# Redesigning a minibinder's interface, swap by swap

The target is a bacterial polymerase beta nucleotidyltransferase domain-containing protein.

Target sequence: MNFGLTDMQLDEIIKIISQFDEIESALFFGSRAMNNHKEASDVDIALKGHRVSIDISNKVHSLLEETNLPFFFDVLNYNTLNNEELKYQIDRQGIQFYTNHN

Starting minibinder: MSDSEILAEIFIRAVSELKDDPEDLEKHIRKFAHILARQYGRGGTDESEVTLLFGDEKYTFTLKDFREVLEELIEILKKR

Predicted starting complex, target first:
Amino acid sequence: MNFGLTDMQLDEIIKIISQFDEIESALFFGSRAMNNHKEASDVDIALKGHRVSIDISNKVHSLLEETNLPFFFDVLNYNTLNNEELKYQIDRQGIQFYTNHN
Amino acid sequence: MSDSEILAEIFIRAVSELKDDPEDLEKHIRKFAHILARQYGRGGTDESEVTLLFGDEKYTFTLKDFREVLEELIEILKKR
Repeated sequence: MNFGLTDMQLDEIIKIISQFDEIESALFFGSRAMNNHKEASDVDIALKGHRVSIDISNKVHSLLEETNLPFFFDVLNYNTLNNEELKYQIDRQGIQFYTNHN
Repeated sequence: MSDSEILAEIFIRAVSELKDDPEDLEKHIRKFAHILARQYGRGGTDESEVTLLFGDEKYTFTLKDFREVLEELIEILKKR
């Protein structure tokens, strides 16, 4: 399942995330993970990793928004997430698209 | 007609033919406007180039032509 993304679009996202050794895995959540998205829906990404800081998640978001992909991004740090309903959504419905194999 | 102008016309057709939903088209237009503003804000000129990855295709045109793309997409949105 490509989450409403083409292979080229997904490769652009992974290329950015893979620049950060701190990121152990990344998941899509929100409408694209639940298969109820529209073509221009935001791309919602959760980052996992014990070394993922707010500086890392902000840099990832900035790099993703600097691409010329035809949608906006939302990036969050799973380790610091305090919203229990959102954490539950990610745990149940999040779909991993990247894992670091250092 | 320059390569940039040709690609801009092809891009308008690709976006408009795939986006019959007015809300979806509006969201794409908002993102494209954001990209255009960022290019100029970072020192881009009308002659600077931008490359968009829409669908499985890359579209390269000048910022001048990209602005005209946005104007045309907005007109298409108004007709829906």

However believable they look, the structures and binding effects described here are predictions, not measurements.

## The middle of helix 2

Trial 1. What does F32I do in the binder's second helix?

Result: The swap is predicted to be harmful. Binder F32 rests against target P70, and with isoleucine the complex cannot be modelled reliably. Aromatic rings pair well with proline, so a smaller, branched side chain may cover it poorly. The starting sequence remains the working design.

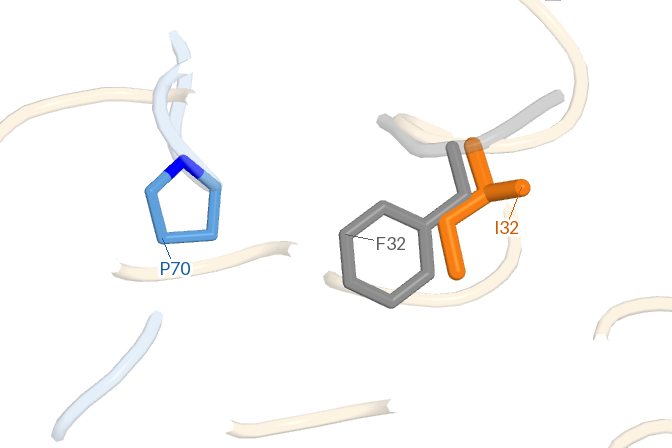
F32I, overlaid on the earlier pose near target P70, with the old side chain gray, the new one orange and the target blue. In every panel, a dashed line is a polar contact in that particular model; the discussion ignores those that don't recur across predictions.

Trial 2. How does K27L, on the same helix, fare?

Result: It is predicted to be harmless, with no clear gain. Leucine keeps the lysine's contact with target A40 but gives up its salt bridge to target D42, and a few contacts shift elsewhere. That bridge may be worth little, as is common for charge pairs exposed to water. The working design keeps K27.

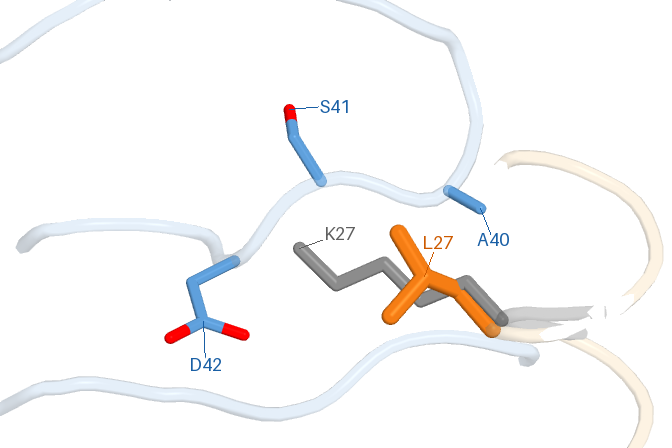
K27L beside target A40, S41 and D42.

Trial 3. What comes of exchanging one positive side chain for another with K31R?

Result: This is predicted to stabilize the complex greatly. The lysine already forms a salt bridge with target E65, lies against target P70, F71 and F72, and hydrogen-bonds to the F71 backbone. Arginine keeps all of that and adds hydrogen bonds to the target backbone at E65, T67 and L69.

Its broad guanidinium group can donate to several carbonyl oxygens at once, which probably outweighs the packing lost elsewhere. K31R enters the working design.

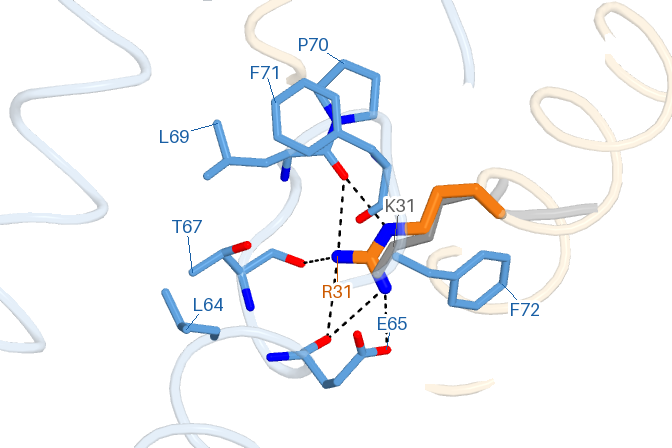
K31R among target E65, T67, L69, P70, F71 and F72.

## The loops, strand 1 and their helical neighbors

Trial 4. What happens when K19H/F32I/L53M changes a loop, a helix and a strand together?

Result: The variant is inferior by the score and is set aside. Binder H19 makes fuller contact with target E39 than the lysine does. Binder M53 still touches target M8 and L69 and reaches E12, but loses the leucine's packing and backbone hydrogen bond with target Q9. Binder I32 lacks the phenylalanine's contact with target P70. That echoes trial 1, though the other swaps may share the blame.

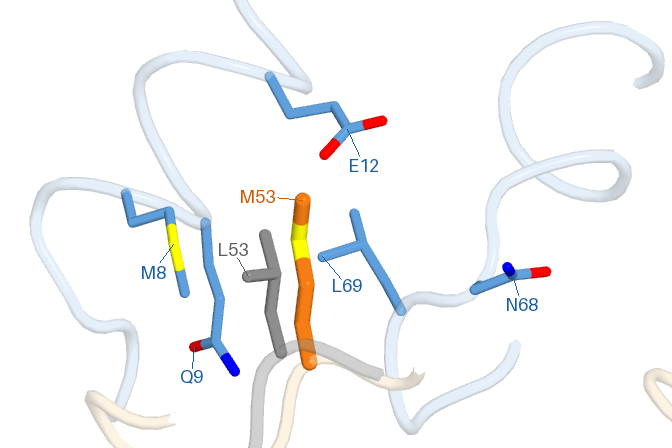
L53M with target M8, Q9, E12, N68 and L69.

Trial 5. How does L18P/K19S/H28F/D56Y compare with the working design?

Result: The combination is computed to be favorable. Binder P18 meets target E39, where the leucine has no lasting contact, while S19 only grazes E39, as the lysine does. Binder F28 retains the histidine's packing against target E39, A40 and P70, without its hydrogen bond to the P70 backbone. Binder Y56 stays on target T6 and extends to M1.

Broader packing plausibly repays the lost hydrogen bond, but no single swap can be credited. All four are carried forward.

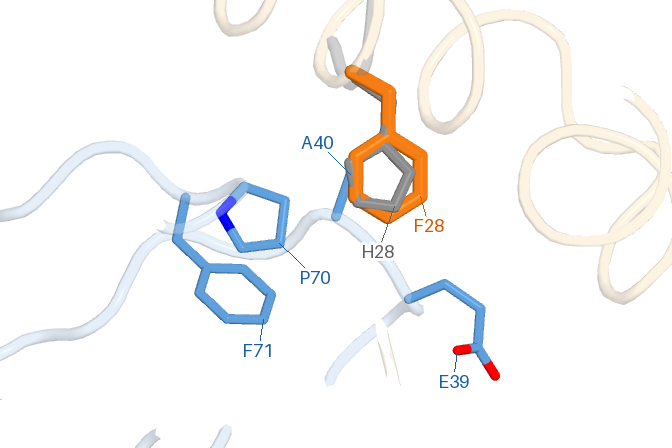
H28F with target E39, A40, P70 and F71.

Trial 6. What is the effect of G55E, in the loop after strand 1?

Result: It is predicted to destabilize the complex, so glycine stays. The backbone hydrogen bond from binder G55 to target T6 disappears, and the new carboxylate lies near negatively charged target E39. Binder L53 and Y56 also lose packing with target Q9 and M1, respectively. Charge repulsion and reduced backbone freedom are both reasonable explanations.

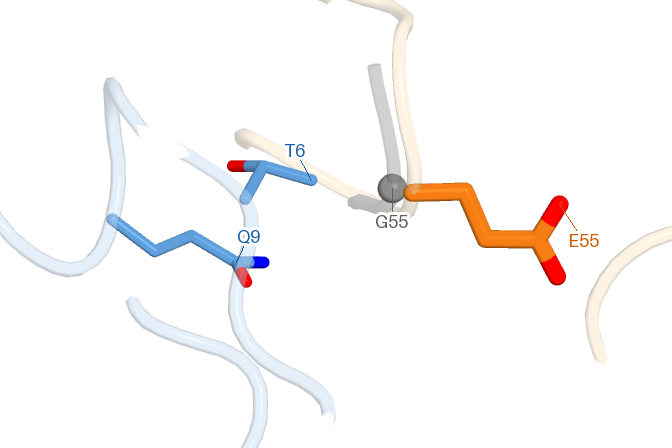
G55E near target T6 and Q9.

## Facing the target's K38 to D42 loop

Trial 7. What does reversing a charge with K27E do?

Result: The reversal is computed to be strongly unfavorable and is dropped. Binder K27 touches target A40 and pairs with target D42, whereas the glutamate variant has no dependable placement. Since leucine is tolerated here, losing the salt bridge seems insufficient to explain the outcome. Repulsion from D42 is the likelier cause.

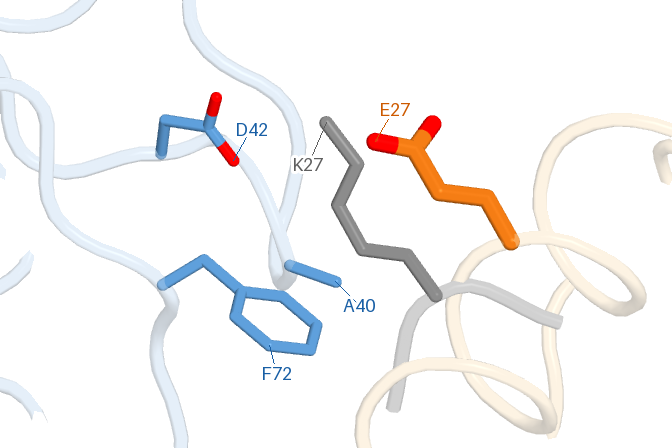
K27E, overlaid on the earlier pose beside target A40, D42 and F72.

Trial 8. Where does D21E/K27Y/R30I lead?

Result: By the score it is far inferior, and the working design stands. Binder Y27 replaces the salt bridge to target D42 with a hydrogen bond and gains contacts with target F71 and F72. Binder I30 touches F72 just as the arginine does.

Meanwhile, binder E21 loses the aspartate's salt bridge to target K38. Binder D24 picks up K38 instead, and both D24 and P18 let go of target E39. Disturbing this loop's contacts may cost more than the tyrosine adds.

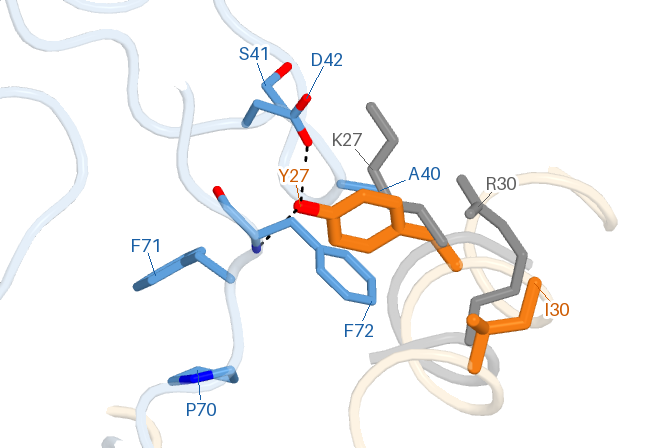
K27Y/R30I with target A40, D42, F71 and F72.

Trial 9. And what of D24P/K27R/R30T/Y56H?

Result: This set is predicted to be very harmful and is not kept. Binder D24 hydrogen-bonds to the backbone of target E39 and A40, while proline makes no lasting contact. Binder R27 preserves the bridge to target D42 but moves its packing from A40 to F72. Binder T30 stays on target F72, and H56 keeps target T6 but loses M1. Removing the aspartate's hydrogen bonds is a plausible cause, though it is not tested alone.

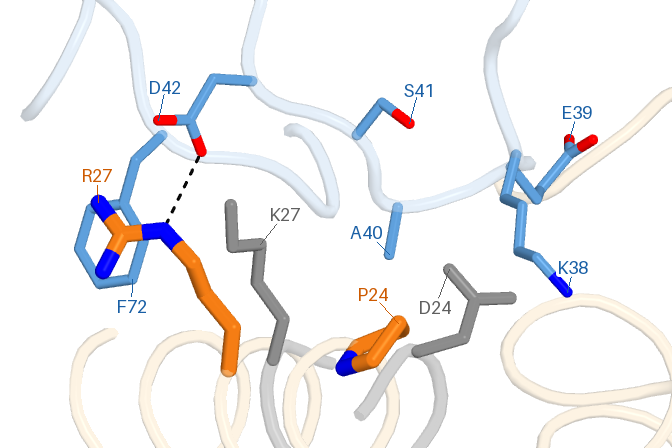
D24P/K27R with target K38, E39, A40, D42 and F72.

Trial 10. How does the complex respond to F28I?

Result: A large destabilization is predicted, so F28 remains. The binder's ring spans target E39, A40 and P70, whereas isoleucine reaches only A40. Binder P18, D21 and D24 also lose packing against the loop containing A40. Both histidine and phenylalanine touch two target loops from this position, suggesting that a flat ring bridges a gap that isoleucine cannot.

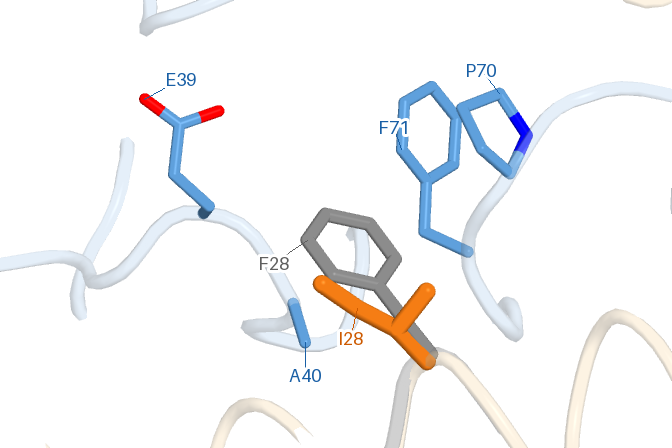
F28I with target E39, A40, P70 and F71.

Trial 11. What follows from E23V/D24E/F28Y?

Result: The trio is computed to be highly unfavorable and is discarded. Binder V23 loses only a glancing contact with target K38. Binder E24 keeps the hydrogen bonds to the target's E39 and A40 backbone, shifting its packing from E39 to K38. Binder Y28 retains the ring's contacts and adds a hydrogen bond to the E39 backbone. Binder P18 and D21 lose some packing, but the contacts do not account well for so large a decline.

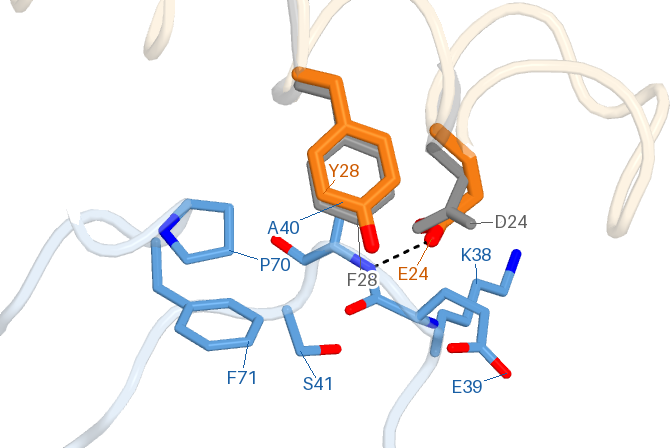
D24E/F28Y with target K38, E39, A40 and P70.

## Along the target's E65 to F72 stretch

Trial 12. What does D21S/D24F/R31Y change?

Result: It is predicted to destabilize the complex severely, and none of it is retained. No reliable arrangement emerges, so only the old contacts offer clues. The swaps remove the binder groups that pair with target K38, bond to the E39 and A40 backbone, and engage E65 and its neighboring carbonyls. Any of these losses could matter.

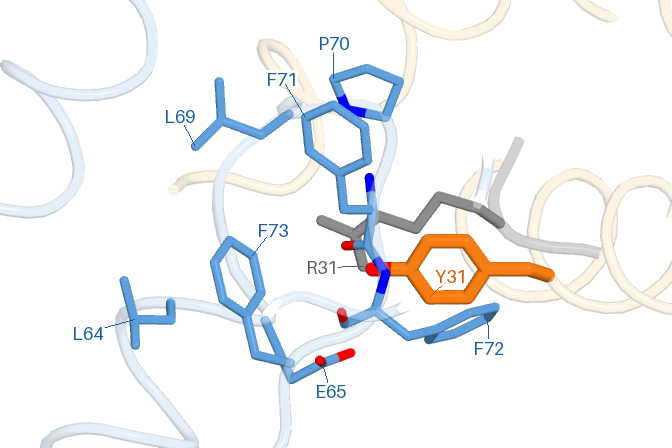
R31Y, overlaid on the earlier pose near target E65, L69, P70, F71 and F72.

Trial 13. How do the three amide side chains of R31Q/V50N/F54N fare?

Result: They leave the design far inferior by the score and are not adopted. The variant's position on the target is uncertain. Glutamine is shorter than binder R31 and uncharged, so it cannot form the salt bridge to target E65 and probably reaches fewer carbonyls. Binder V50 only brushes target N68, but F54 lays a ring against target P70, which asparagine is unlikely to replace.

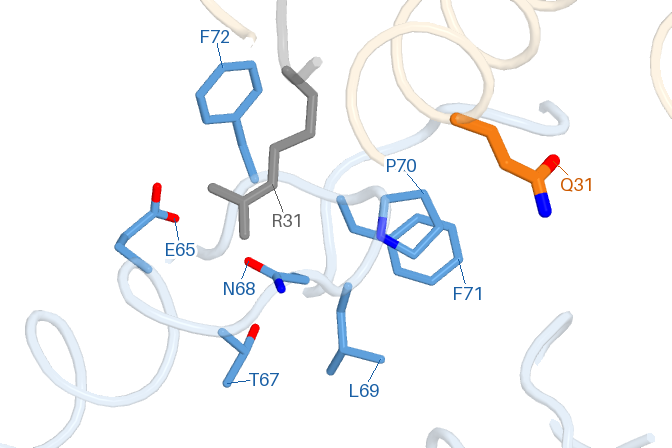
R31Q, overlaid on the earlier pose near target E65, T67, L69 and F71.

Trial 14. What is the outcome of I6R/H34Q/L53P?

Result: Together they are predicted to be helpful. Binder Q34 trades the histidine's packing against target F72 for a hydrogen bond to target E65, and binder K27 now touches F72. Binder P53 keeps the leucine's contacts with target M8 and L69 and its backbone hydrogen bond to Q9, while its packing moves from Q9 to N68. Proline may also stiffen this stretch in a suitable shape.

Binder position 6, in helix 1, has no consistent target contact before or after. The individual effects cannot be separated, and all three swaps join the working design.

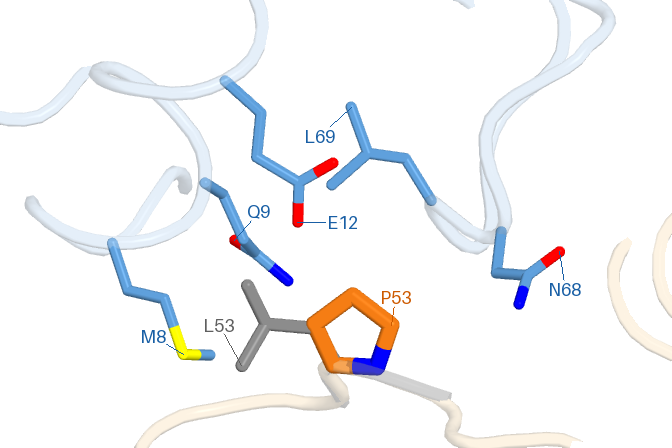
L53P with target M8, Q9, E12, N68 and L69.

Trial 15. How does R31E/L52F/G55W/E57S compare?

Result: It is computed to be very unfavorable, leaving the working design unchanged. No trustworthy model of the complex results. Binder E31 would bring a negative charge toward target E65, the arginine's salt-bridge partner, and tryptophan might crowd the loop where binder G55 bonds to target T6. Binder L52 and E57 have only marginal contacts to lose, with target N68 and M8.

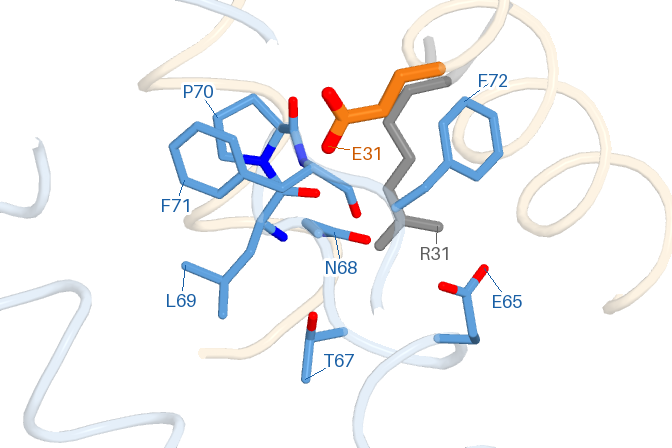
R31E, overlaid on the earlier pose near target E65, T67, L69 and F71.

Trial 16. What happens with S19G/R31L/F32L/P53V?

Result: The combination is predicted to be severely harmful and is left behind. Again the binder cannot be placed with confidence. Leucine offers neither the charge nor the side-chain hydrogen bonds of binder R31. The other swaps remove the F32 ring from target P70, alter the residue facing target M8, N68 and L69, and replace a serine that skims target E39. Losing arginine is a likely contributor, though here, as in trials 12, 13 and 15, other swaps accompany it.

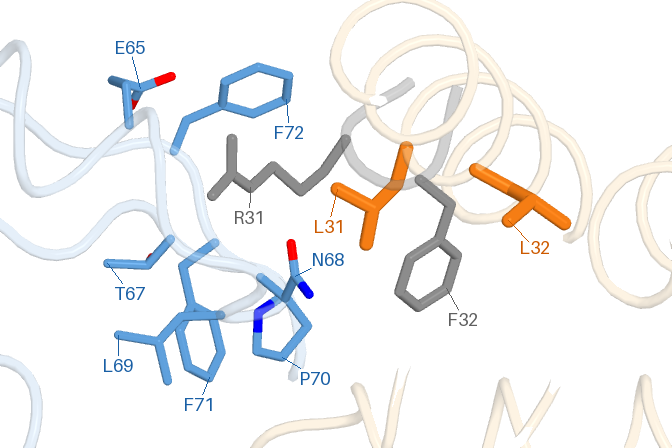
R31L/F32L, overlaid on the earlier pose near target E65, P70, F71 and F72.

## What this target wants from a binder

The best design carries I6R/L18P/K19S/H28F/K31R/H34Q/L53P/D56Y and is far superior to the start by the score.

Final sequence: MSDSERLAEIFIRAVSEPSDDPEDLEKFIRRFAQILARQYGRGGTDESEVTLPFGYEKYTFTLKDFREVLEELIEILKKR

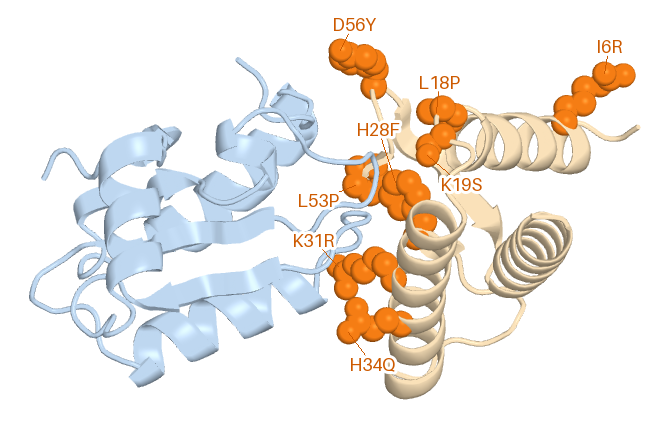
The whole final complex, with the target pale blue, the binder pale orange and the side chains that differ from the start as orange spheres.

The predictions most clearly favor arginine at binder position 31, where it pairs with target E65 and bonds to the backbone of E65, T67, L69 and F71. They also favor phenylalanine at binder positions 28 and 32, which join F54 around target P70. Isoleucine is predicted to be harmful at either site.

Against the target's K38 to D42 loop, the favored designs keep short acidic side chains at binder positions 21 and 24, although that evidence comes from combined swaps. Binder position 27 accepts lysine or leucine, and position 55 does better with glycine than glutamate. Binder P18, Q34, P53 and Y56 supply surrounding contacts, but are supported only as members of groups.

The predictions argue against replacing binder R31 and against placing glutamate at position 27 or 55, near target D42 or E39. They also favor preserving the packing of binder P18 and D21, since variants that lose it fare poorly even when they gain hydrogen bonds nearby.